An arginine stood on one of the target's helices, offering a binder both a charged tip for hydrogen bonding and a long stem to lean against. It belonged to a TetR family regulatory protein from Nonomuraea, and the binder facing it was a nanobody of 116 residues. Every structure and binding outcome described here was predicted by computation rather than measured.

Target sequence: MTTTATRQPAAARRADGDPAAAILEAGARLLSADPAANVADIARAAGVDEGVLHGRFPSREALVAAVLDRTVRMTDEALADEAIDAAPAPEAMAGLLRSSWEVLDRHRRLLPSADRFLASDLVRERHERPLRRVEQLLARGRRDGDFRTDLPLPWLVTVFFSIIHSAAQDREAGRLTTDEAERVLVTTTLSLLSHPAPAAVSTH

Starting nanobody: QLQLVESGGGLVQAGGSMRLSCAASGSIDYYFMGWHRQAPGKQRELVAAILVGWKKYDDSVKGRFTISRDNTKNTVYLQMNSLKVEDTAVYYCARINVLSSGHTYWGQGTQVTVSS

Predicted structure:
């Protein structure tokens, strides 16, 4: 067998290999930034012809559903570690942030596309459920006395994902390295979740 | 490869005080650091943990022990006051990660013996 080591262009190699994977990754990236991202832009970003994309994903709903299904699997895998449910909540949170913050950010950012393009409430709920694991960890930490209880849980969930997304934007812009992003995420998130210091008692 | 070296242990009378130090060969900044102890015939148990300003203590030591850190020296401290015979144990420093995707580093331990 004479395999000549000809260097194929990266775009051609992606088109010959598994175009579904490239399309789904490009779809996840573009749809997380803009739920209205069009199919032509996704095909261009994946390095495939739009006809190839349409052949694999016949509709926008099919493409969006497939992107979200892949993302759900990635989130489920990231959160599969039994220690997330068993370890003390602060330690589990710190570990989760270091290992999985990017997957969580991308998944959270894709939910508006589910709301916009997927008709079934059951299908949308299936795609939202893995992120509720974060809310469940926060709730467990509150019940166990580890995390603050003076603020509403839904607000803590909102701020948690806002912190993650801010780090993602700063990393994308080059304002943070990956190591700096992990450092600020762990510090900021656990500071947010800490019980407030007792107020000073006035002697007045 | 991170190394943790504990020091400051020894013999102390009940009611006395002692400070343990844990020197790290690398950065401990923004990592969970903990002190654990293991008494004869017992399992190793967490005594105190610190991350940034967040601190946690085992109920048996609350109000008596204080964990602190100096990131410029890569050092974690355990100030132990009002010591009891029940505090007798080998004390270990750790840089903690509870997930299988990470790694916990342990020191070799320092003996604390509280005599009545």
């Amino acid at each position: 067998m004479t395999t000549t080591a000809t260097r194929q262009p990266a775009a051609a190699r992606r088109a010959d290999g598994d175009p579904a994977a490239a399309i789904l990754e490009a779809g996840a990236r573009l749809l997380s930034a803009d739920p209205a991202a069009n199919v032509a832009d996704i095909a261009r970003a994946a390095g495939v012809d739009e006809g190839v994309l349409h052949g694999r994903f016949p509709s926008r709903e099919a493409l969006v559903a497939a992107v979200l299904d892949r993302t759900v699997r990635m989130t489920d895998e990231a959160l599969a570690d039994e220690a997330i449910d068993a370890a003390p909540a602060p330690e589990a949170m710190a570990g989760l942030l270091r290992s999985s913050w990017e997957v969580l950010d991308r998944h959270r950012r894709l939910l508006p596309s589910a709301d916009r393009f997927l008709a079934s409430d059951l299908v949308r709920e299936r795609h939202e459920r893995p992120l509720r694991r974060v809310e469940q960890l926060l709730a467990r930490g509150r019940r166990d006395g580890d995390f603050r209880t003076d603020l509403p849980l839904p607000w803590l969930v909102t701020v948690f994902f806002s912190i993650i997304h801010s780090a993602a934007q700063d990393r994308e812009a080059g304002r943070l390295t990956t190591d700096e992003a992990e450092r600020v995420l762990v510090t900021t998130t656990l500071s947010l979740l800490s019980h407030p210091a007792p107020a000073a008692v006035s002697t007045h | 490869q991170l190394q943790l070296v504990e020091s400051g242990g020894g013999l102390v009378q009940a009611g006395g005080s002692m400070r343990l130090s844990c020197a790290a060969s690398g950065s401990i900044d923004y990592y969970f650091m903990g002190w654990h102890r293991q008494a004869p015939g017992k399992q190793r148990e967490l005594v105190a943990a610190i991350l940034v300003g967040w601190k946690k203590y085992d109920d048996s030591v609350k109000g008596r022990f204080t964990i602190s850190r100096d990131n410029t020296k890569n050092t974690v401290y355990l100030q132990m006051n009002s010591l009891k015979v029940e505090d007798t144990a080998v004390y270990y420093c750790a840089r903690i990660n509870v997930l299988s995707s990470g790694h916990t580093y342990w020191g070799q331990g320092t003996q604390v013996t509280v005599s009545s």

Residues are numbered sequentially along each chain, without an antibody numbering scheme. The arginine, Arg98, met Tyr30 and Tyr31 in the nanobody's first binding loop, CDR1. CDR2 covered a largely nonpolar patch around the target's Pro90 and Leu190, while CDR3 reached toward its Asp81 and Ile84. Each variant made one swap in the best design so far, called the parent.

## Variant 1: W54F

The first swap replaced Trp54 in CDR2, which rested against the target's Pro90, with phenylalanine. Predicted engagement of the target intensified, and the variant became the parent.

Phe54 kept Pro90 and added the target's Phe147, Leu190, Leu193 and Ser194, while several contacts shifted elsewhere, mostly in CDR1. The smaller ring probably settled into this nonpolar patch more easily than the bulky indole.

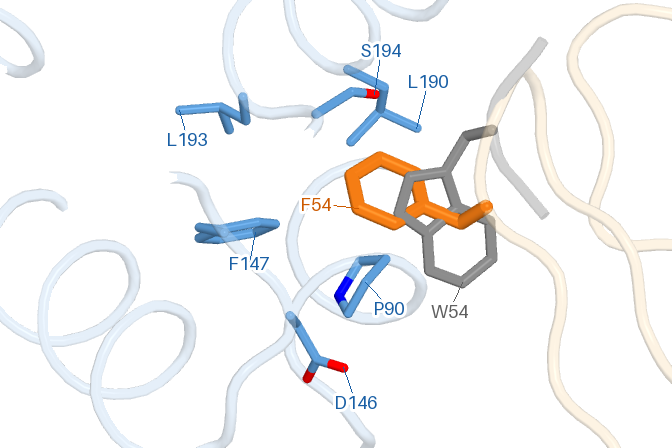
W54F, with the old side chain in gray, the new one in orange and target residues including Pro90, Phe147 and Leu190 in blue. Each close-up shows one of several predicted models, with close polar atoms joined by dashes; the text counts only contacts that most of the models share.

## Variant 2: Y31T

Tyr31 in CDR1 lay against the target's Arg98. Y31T yielded a binder predicted to grip far less firmly than the parent, and it was dropped.

No reliable bound arrangement emerged, so there were no new contacts to inspect. An aromatic ring gives arginine a broad face to lie on, which short, branched threonine presumably could not supply.

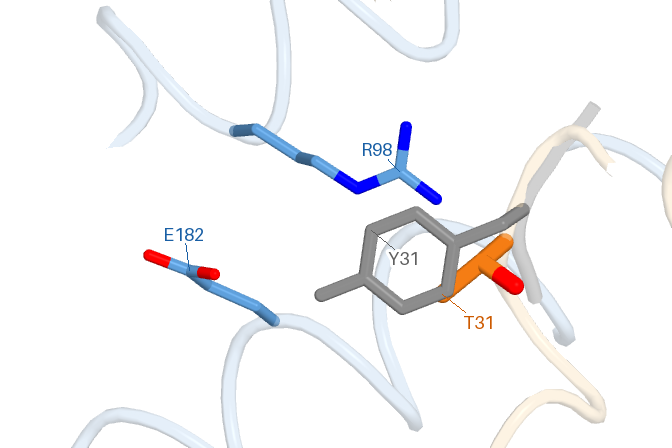
Y31T beside the target's Arg98 and Glu182.

## Variant 3: F54L

Leucine replaced the binder's Phe54, whose ring touched Pro90, Phe147, Leu190, Leu193 and Ser194 on the target. Judging by the prediction, the F54L variant probably bound much less strongly, so Phe54 stayed.

The nanobody could not be placed with confidence. Since leucine is also hydrophobic, the result suggested that the patch needed the reach or flat shape of the ring as well.

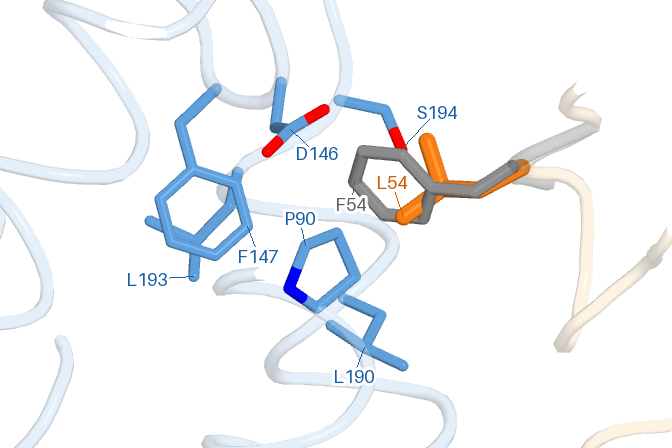
F54L among target residues including Pro90, Phe147 and Leu193.

## Variant 4: F54N

The next swap put asparagine in place of the same ring, facing the same nonpolar patch. With F54N introduced, modelled binding weakened sharply, and the parent was kept.

Again the complex was too uncertain to read. A short polar amide would probably fill little of the space, and burying it would mean giving up favorable bonds to water.

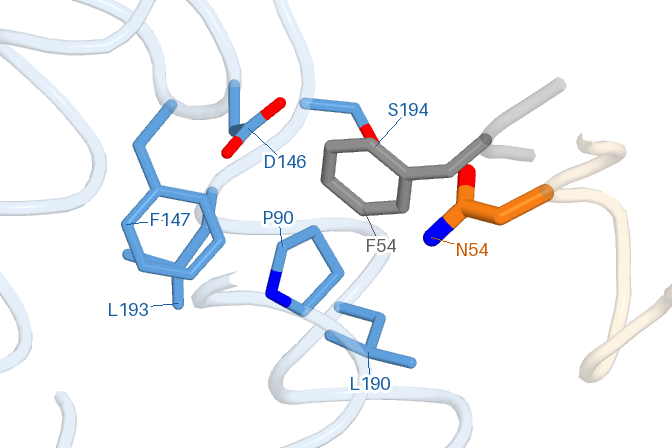
F54N with the target's Pro90, Phe147, Leu190 and their neighbors.

## Variant 5: G53N

Gly53 in CDR2, which had no consistent contact with the target, became asparagine. Computed engagement grew stronger, and G53N was carried forward.

Asn53 only grazed the target's Ser191 and Ser194, and neighboring Phe54 lost touch with the target's Leu193. These contacts did not explain the gain.

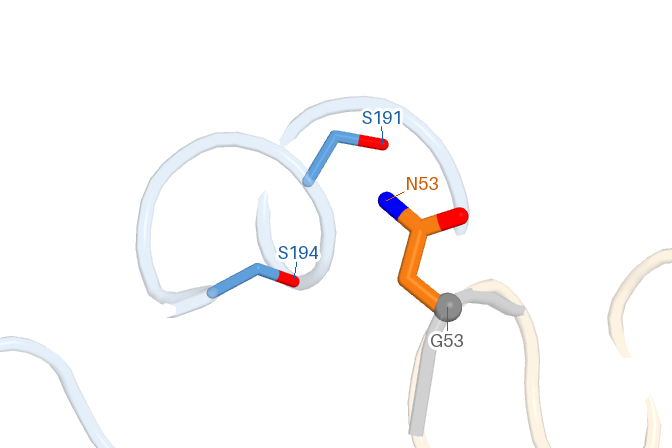
G53N near the target's Ser191 and Ser194.

## Variant 6: Y30S

Tyr30 in CDR1 hydrogen-bonded through its backbone to the target's Arg98 and leaned on Glu182, Arg183 and Val186. Y30S produced a binder expected to hold the target more firmly, and it became the parent.

Ser30 gave up Glu182 but kept the other contacts and added a side-chain hydrogen bond to Arg98. The shorter residue likely helped by putting a hydroxyl within reach of the arginine.

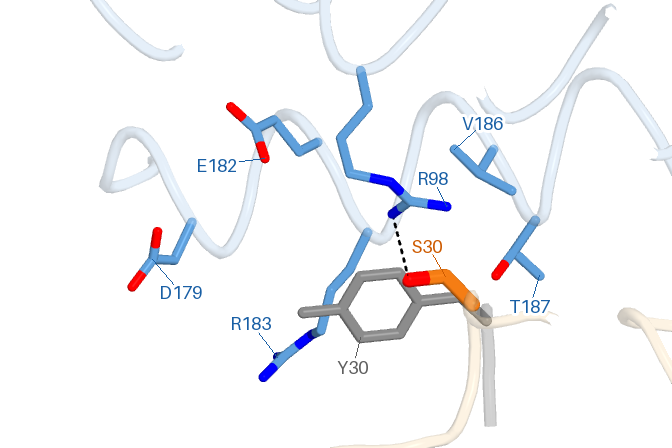
Y30S with target residues including Arg98, Glu182, Arg183 and Val186.

## Variant 7: S100A

Alanine replaced Ser100 in CDR3, whose backbone formed a hydrogen bond with the target's Asp81. The S100A variant was predicted to bind about as strongly as the parent and was not adopted.

Ala100 made the same bond, although the binder's Leu99 lost contact with the target's Ile84. Because the bond came from the main chain, the serine hydroxyl was probably dispensable.

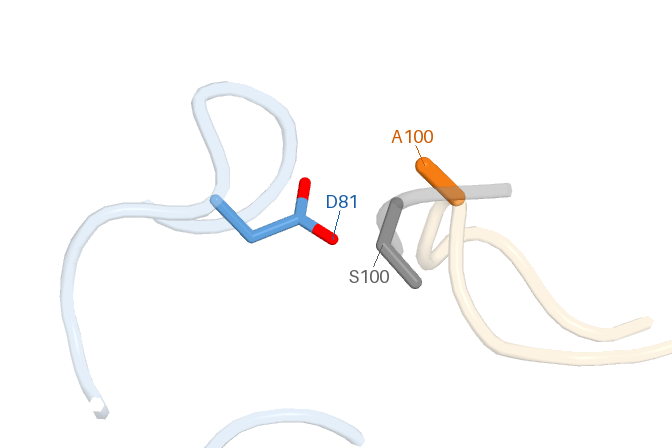
S100A next to the target's Asp81.

## Variant 8: F32T

Phe32 in CDR1, which sat against the target's Glu91, was changed to threonine. Once F32T was introduced, predicted binding improved, and the swap was kept.

Thr32 still touched Glu91. Elsewhere, the binder's Lys56 lost a salt bridge to that glutamate, and its Leu99 parted from the target's Ala83. A small polar residue may have suited an acidic neighbor better than a phenyl ring did, but the contacts alone did not account for the improvement.

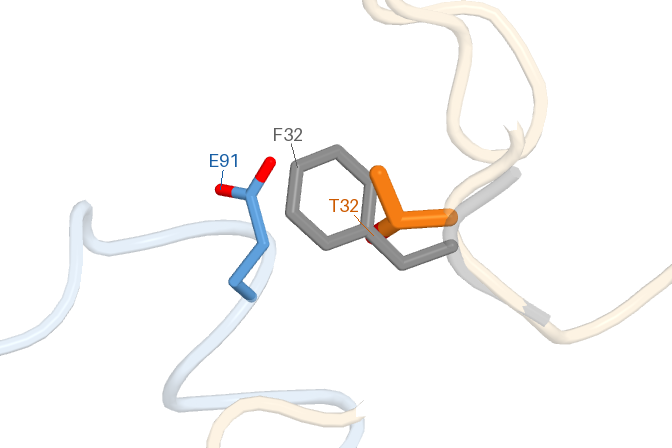
F32T beside the target's Glu91.

## Variant 9: K56R

Lys56 in CDR2, now without a stable partner on the target, was swapped for arginine. Engagement of the target intensified in the model, making this variant the parent.

Arg56 formed a salt bridge with the target's Glu91 and rested on Pro88. In CDR3, Leu99 gained the target's Ser99 while Val98 let go of Glu91. With the charge unchanged, the benefit plausibly came from arginine's longer reach and broader tip.

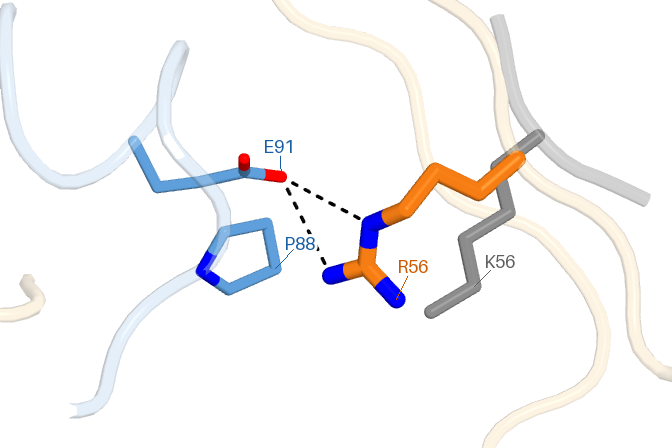
K56R with the target's Pro88 and Glu91.

## Variant 10: N53G

The binder's Asn53, still just brushing the target's Ser191 and Ser194, was returned to glycine. N53G yielded a binder computed to grip about as firmly as the parent, so Asn53 remained.

Gly53 again made no lasting contact. Asparagine's earlier advantage did not show in this background, a reminder that a swap's value may depend on the rest of the sequence.

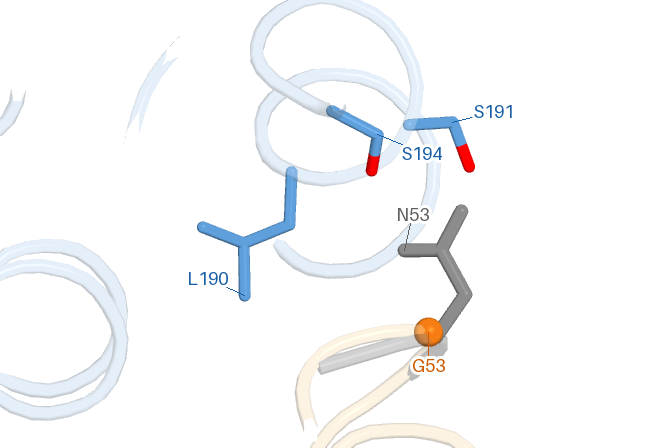
N53G near the target's Leu190, Ser191 and Ser194.

## Variant 11: S27D

Ser27 in CDR1, in glancing contact with the target's Arg183, became aspartate. By the prediction, the S27D variant probably bound about as strongly, and the parent stood.

Asp27 also only skimmed Arg183. Opposite charges were close, but no salt bridge formed, perhaps because the position lay too far out on the rim.

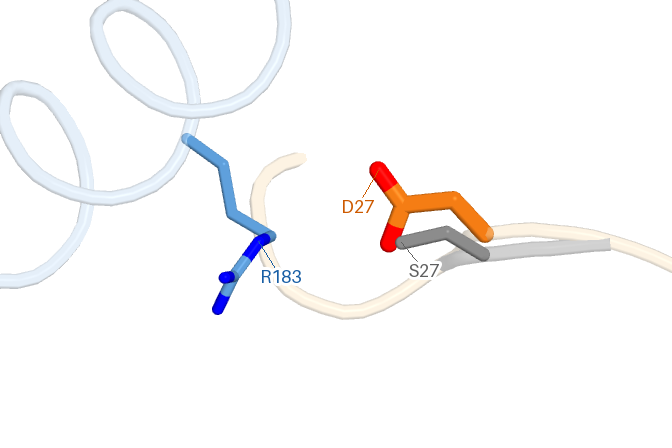
S27D beside the target's Arg183.

## Variant 12: N53T

Threonine took the place of the binder's Asn53, which lightly touched the target's Ser191 and Ser194. With N53T in place, expected binding stayed about the same, and the swap was set aside.

Thr53 made a hydrogen bond to Ser194. Such a bond can merely replace one to water, which may be why it brought no clear benefit.

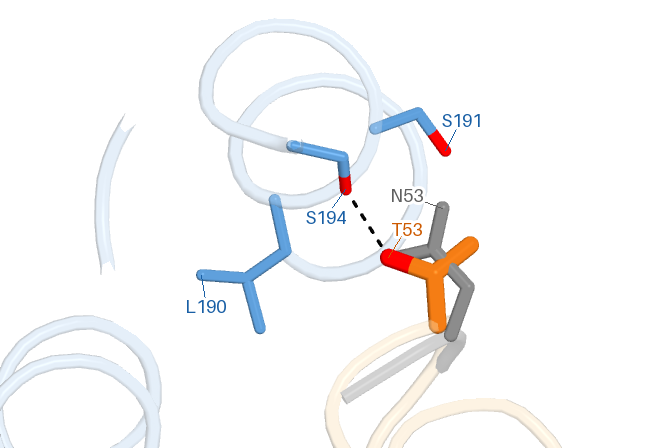
N53T with the target's Leu190, Ser191 and Ser194.

## Variant 13: F54I

Isoleucine replaced the binder's Phe54, which by now contacted the target's Pro90, Asp146, Phe147, Leu190, Leu193 and Ser194. Predicted engagement waned, and the parent kept its phenylalanine.

Ile54 held on to Pro90, Phe147 and Ser194 but missed Asp146 and both leucines. Shifts elsewhere included a new hydrogen bond from the binder's Thr32 to the target's Glu91. The branched chain apparently covered too little of the patch, though why it cost less than leucine had in an earlier parent was unclear.

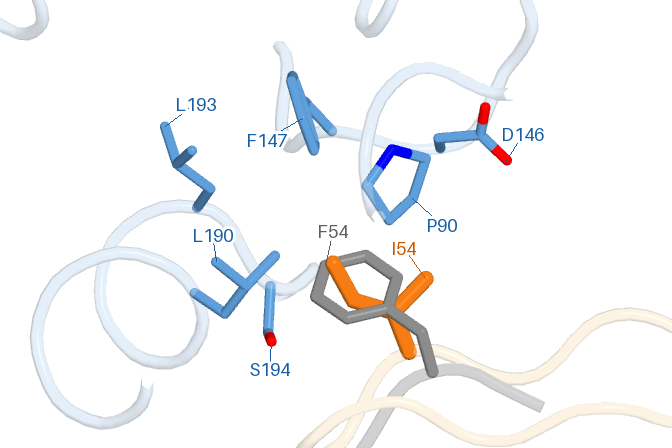
F54I among target residues including Pro90, Phe147, Leu190 and Leu193.

## Variant 14: S27P

Proline was tried in place of the binder's Ser27, which scarcely reached the target's Arg183. S27P gave a binder modelled to hold on about as firmly as the parent, and it was not carried forward.

Pro27 made the same faint contact. Tolerance of both a rigid ring and a charge suggested that this position contributed little.

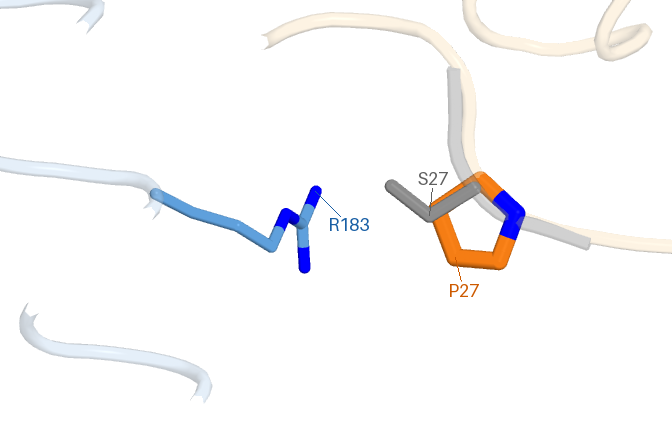
S27P near the target's Arg183.

## Variant 15: L99H

Leu99 in CDR3, nestled against the target's Ile84, Gly95 and Ser99, was changed to histidine. The L99H variant was expected to bind about as strongly, so leucine stayed.

His99 instead lay against the target's Asp81 and hydrogen-bonded to it. The binder's Val98 picked up Ile84 and Glu91, and its Leu51 reached Ala94. The new contacts seemed roughly to repay the lost ones.

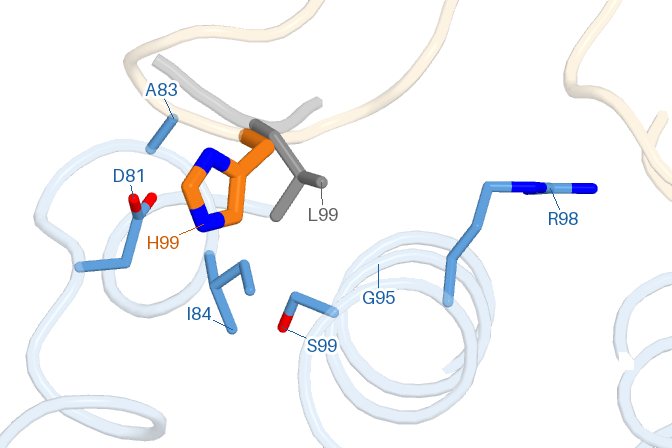
L99H with target residues including Asp81, Ile84, Gly95 and Ser99.

## Variant 16: S30D

Aspartate replaced the binder's Ser30, which bonded to the target's Arg98 through both backbone and side chain and touched Arg183 and Val186. When S30D was introduced, computed binding stayed about level, and the parent was retained.

Asp30 kept the backbone bond and the packing, and formed a salt bridge with Arg98. That arginine also gained a hydrogen bond from the binder's Tyr31 and a contact with its Leu99. The cost of stripping water from a charged group may have offset these additions.

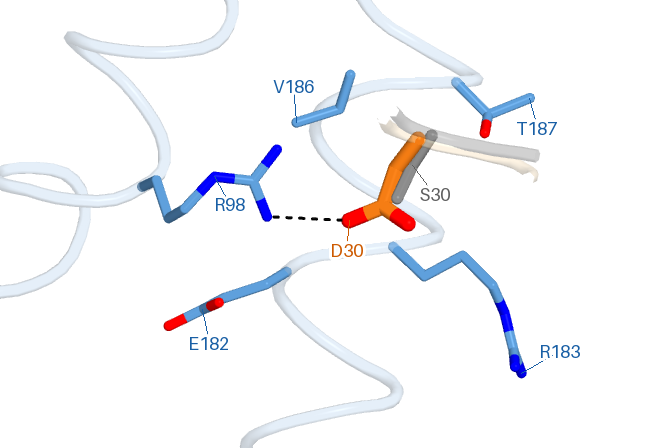
S30D with target residues including Arg98, Arg183 and Val186.

## The resulting design

The best design overall was variant 9, which carried Y30S, F32T, G53N, W54F and K56R. It was predicted to bind far better than the starting nanobody, with a confidently modelled interface.

Final nanobody: QLQLVESGGGLVQAGGSMRLSCAASGSIDSYTMGWHRQAPGKQRELVAAILVNFKRYDDSVKGRFTISRDNTKNTVYLQMNSLKVEDTAVYYCARINVLSSGHTYWGQGTQVTVSS

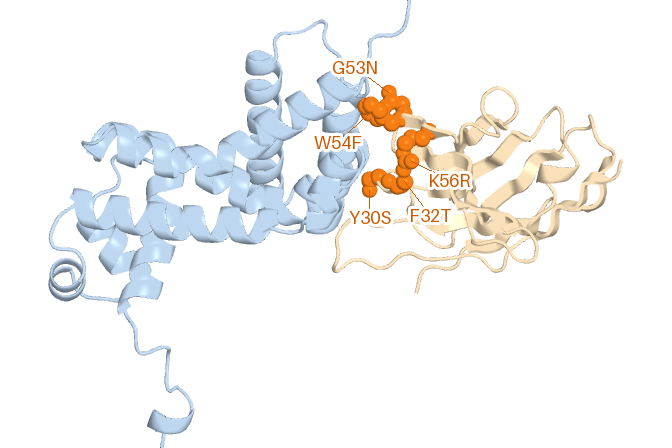
The whole final complex, with the target in pale blue, the binder in pale orange and the side chains that differ from the start as orange spheres.

## What this target wanted

Above all, the predictions favored two aromatic residues on the binder: Phe54 on the target's patch around Pro90, Phe147, Leu190 and Leu193, and Tyr31 against its Arg98. Around these, they favored a short polar side chain at position 30, serine or aspartate, to bond with Arg98. Facing the target's Glu91, they preferred threonine over phenylalanine at 32 and arginine over lysine at 56.

CDR3 was more forgiving, accepting leucine or histidine at 99 and either serine or alanine at 100, where the backbone held the target's Asp81. Binder position 27 was indifferent to the swaps tried, as was 53 in the final background, and an extra hydrogen bond or salt bridge did not guarantee a predicted gain. The choices the predictions argued against most were trading Tyr31 for threonine and giving position 54 an aliphatic, small polar or bulkier side chain in place of its phenyl ring.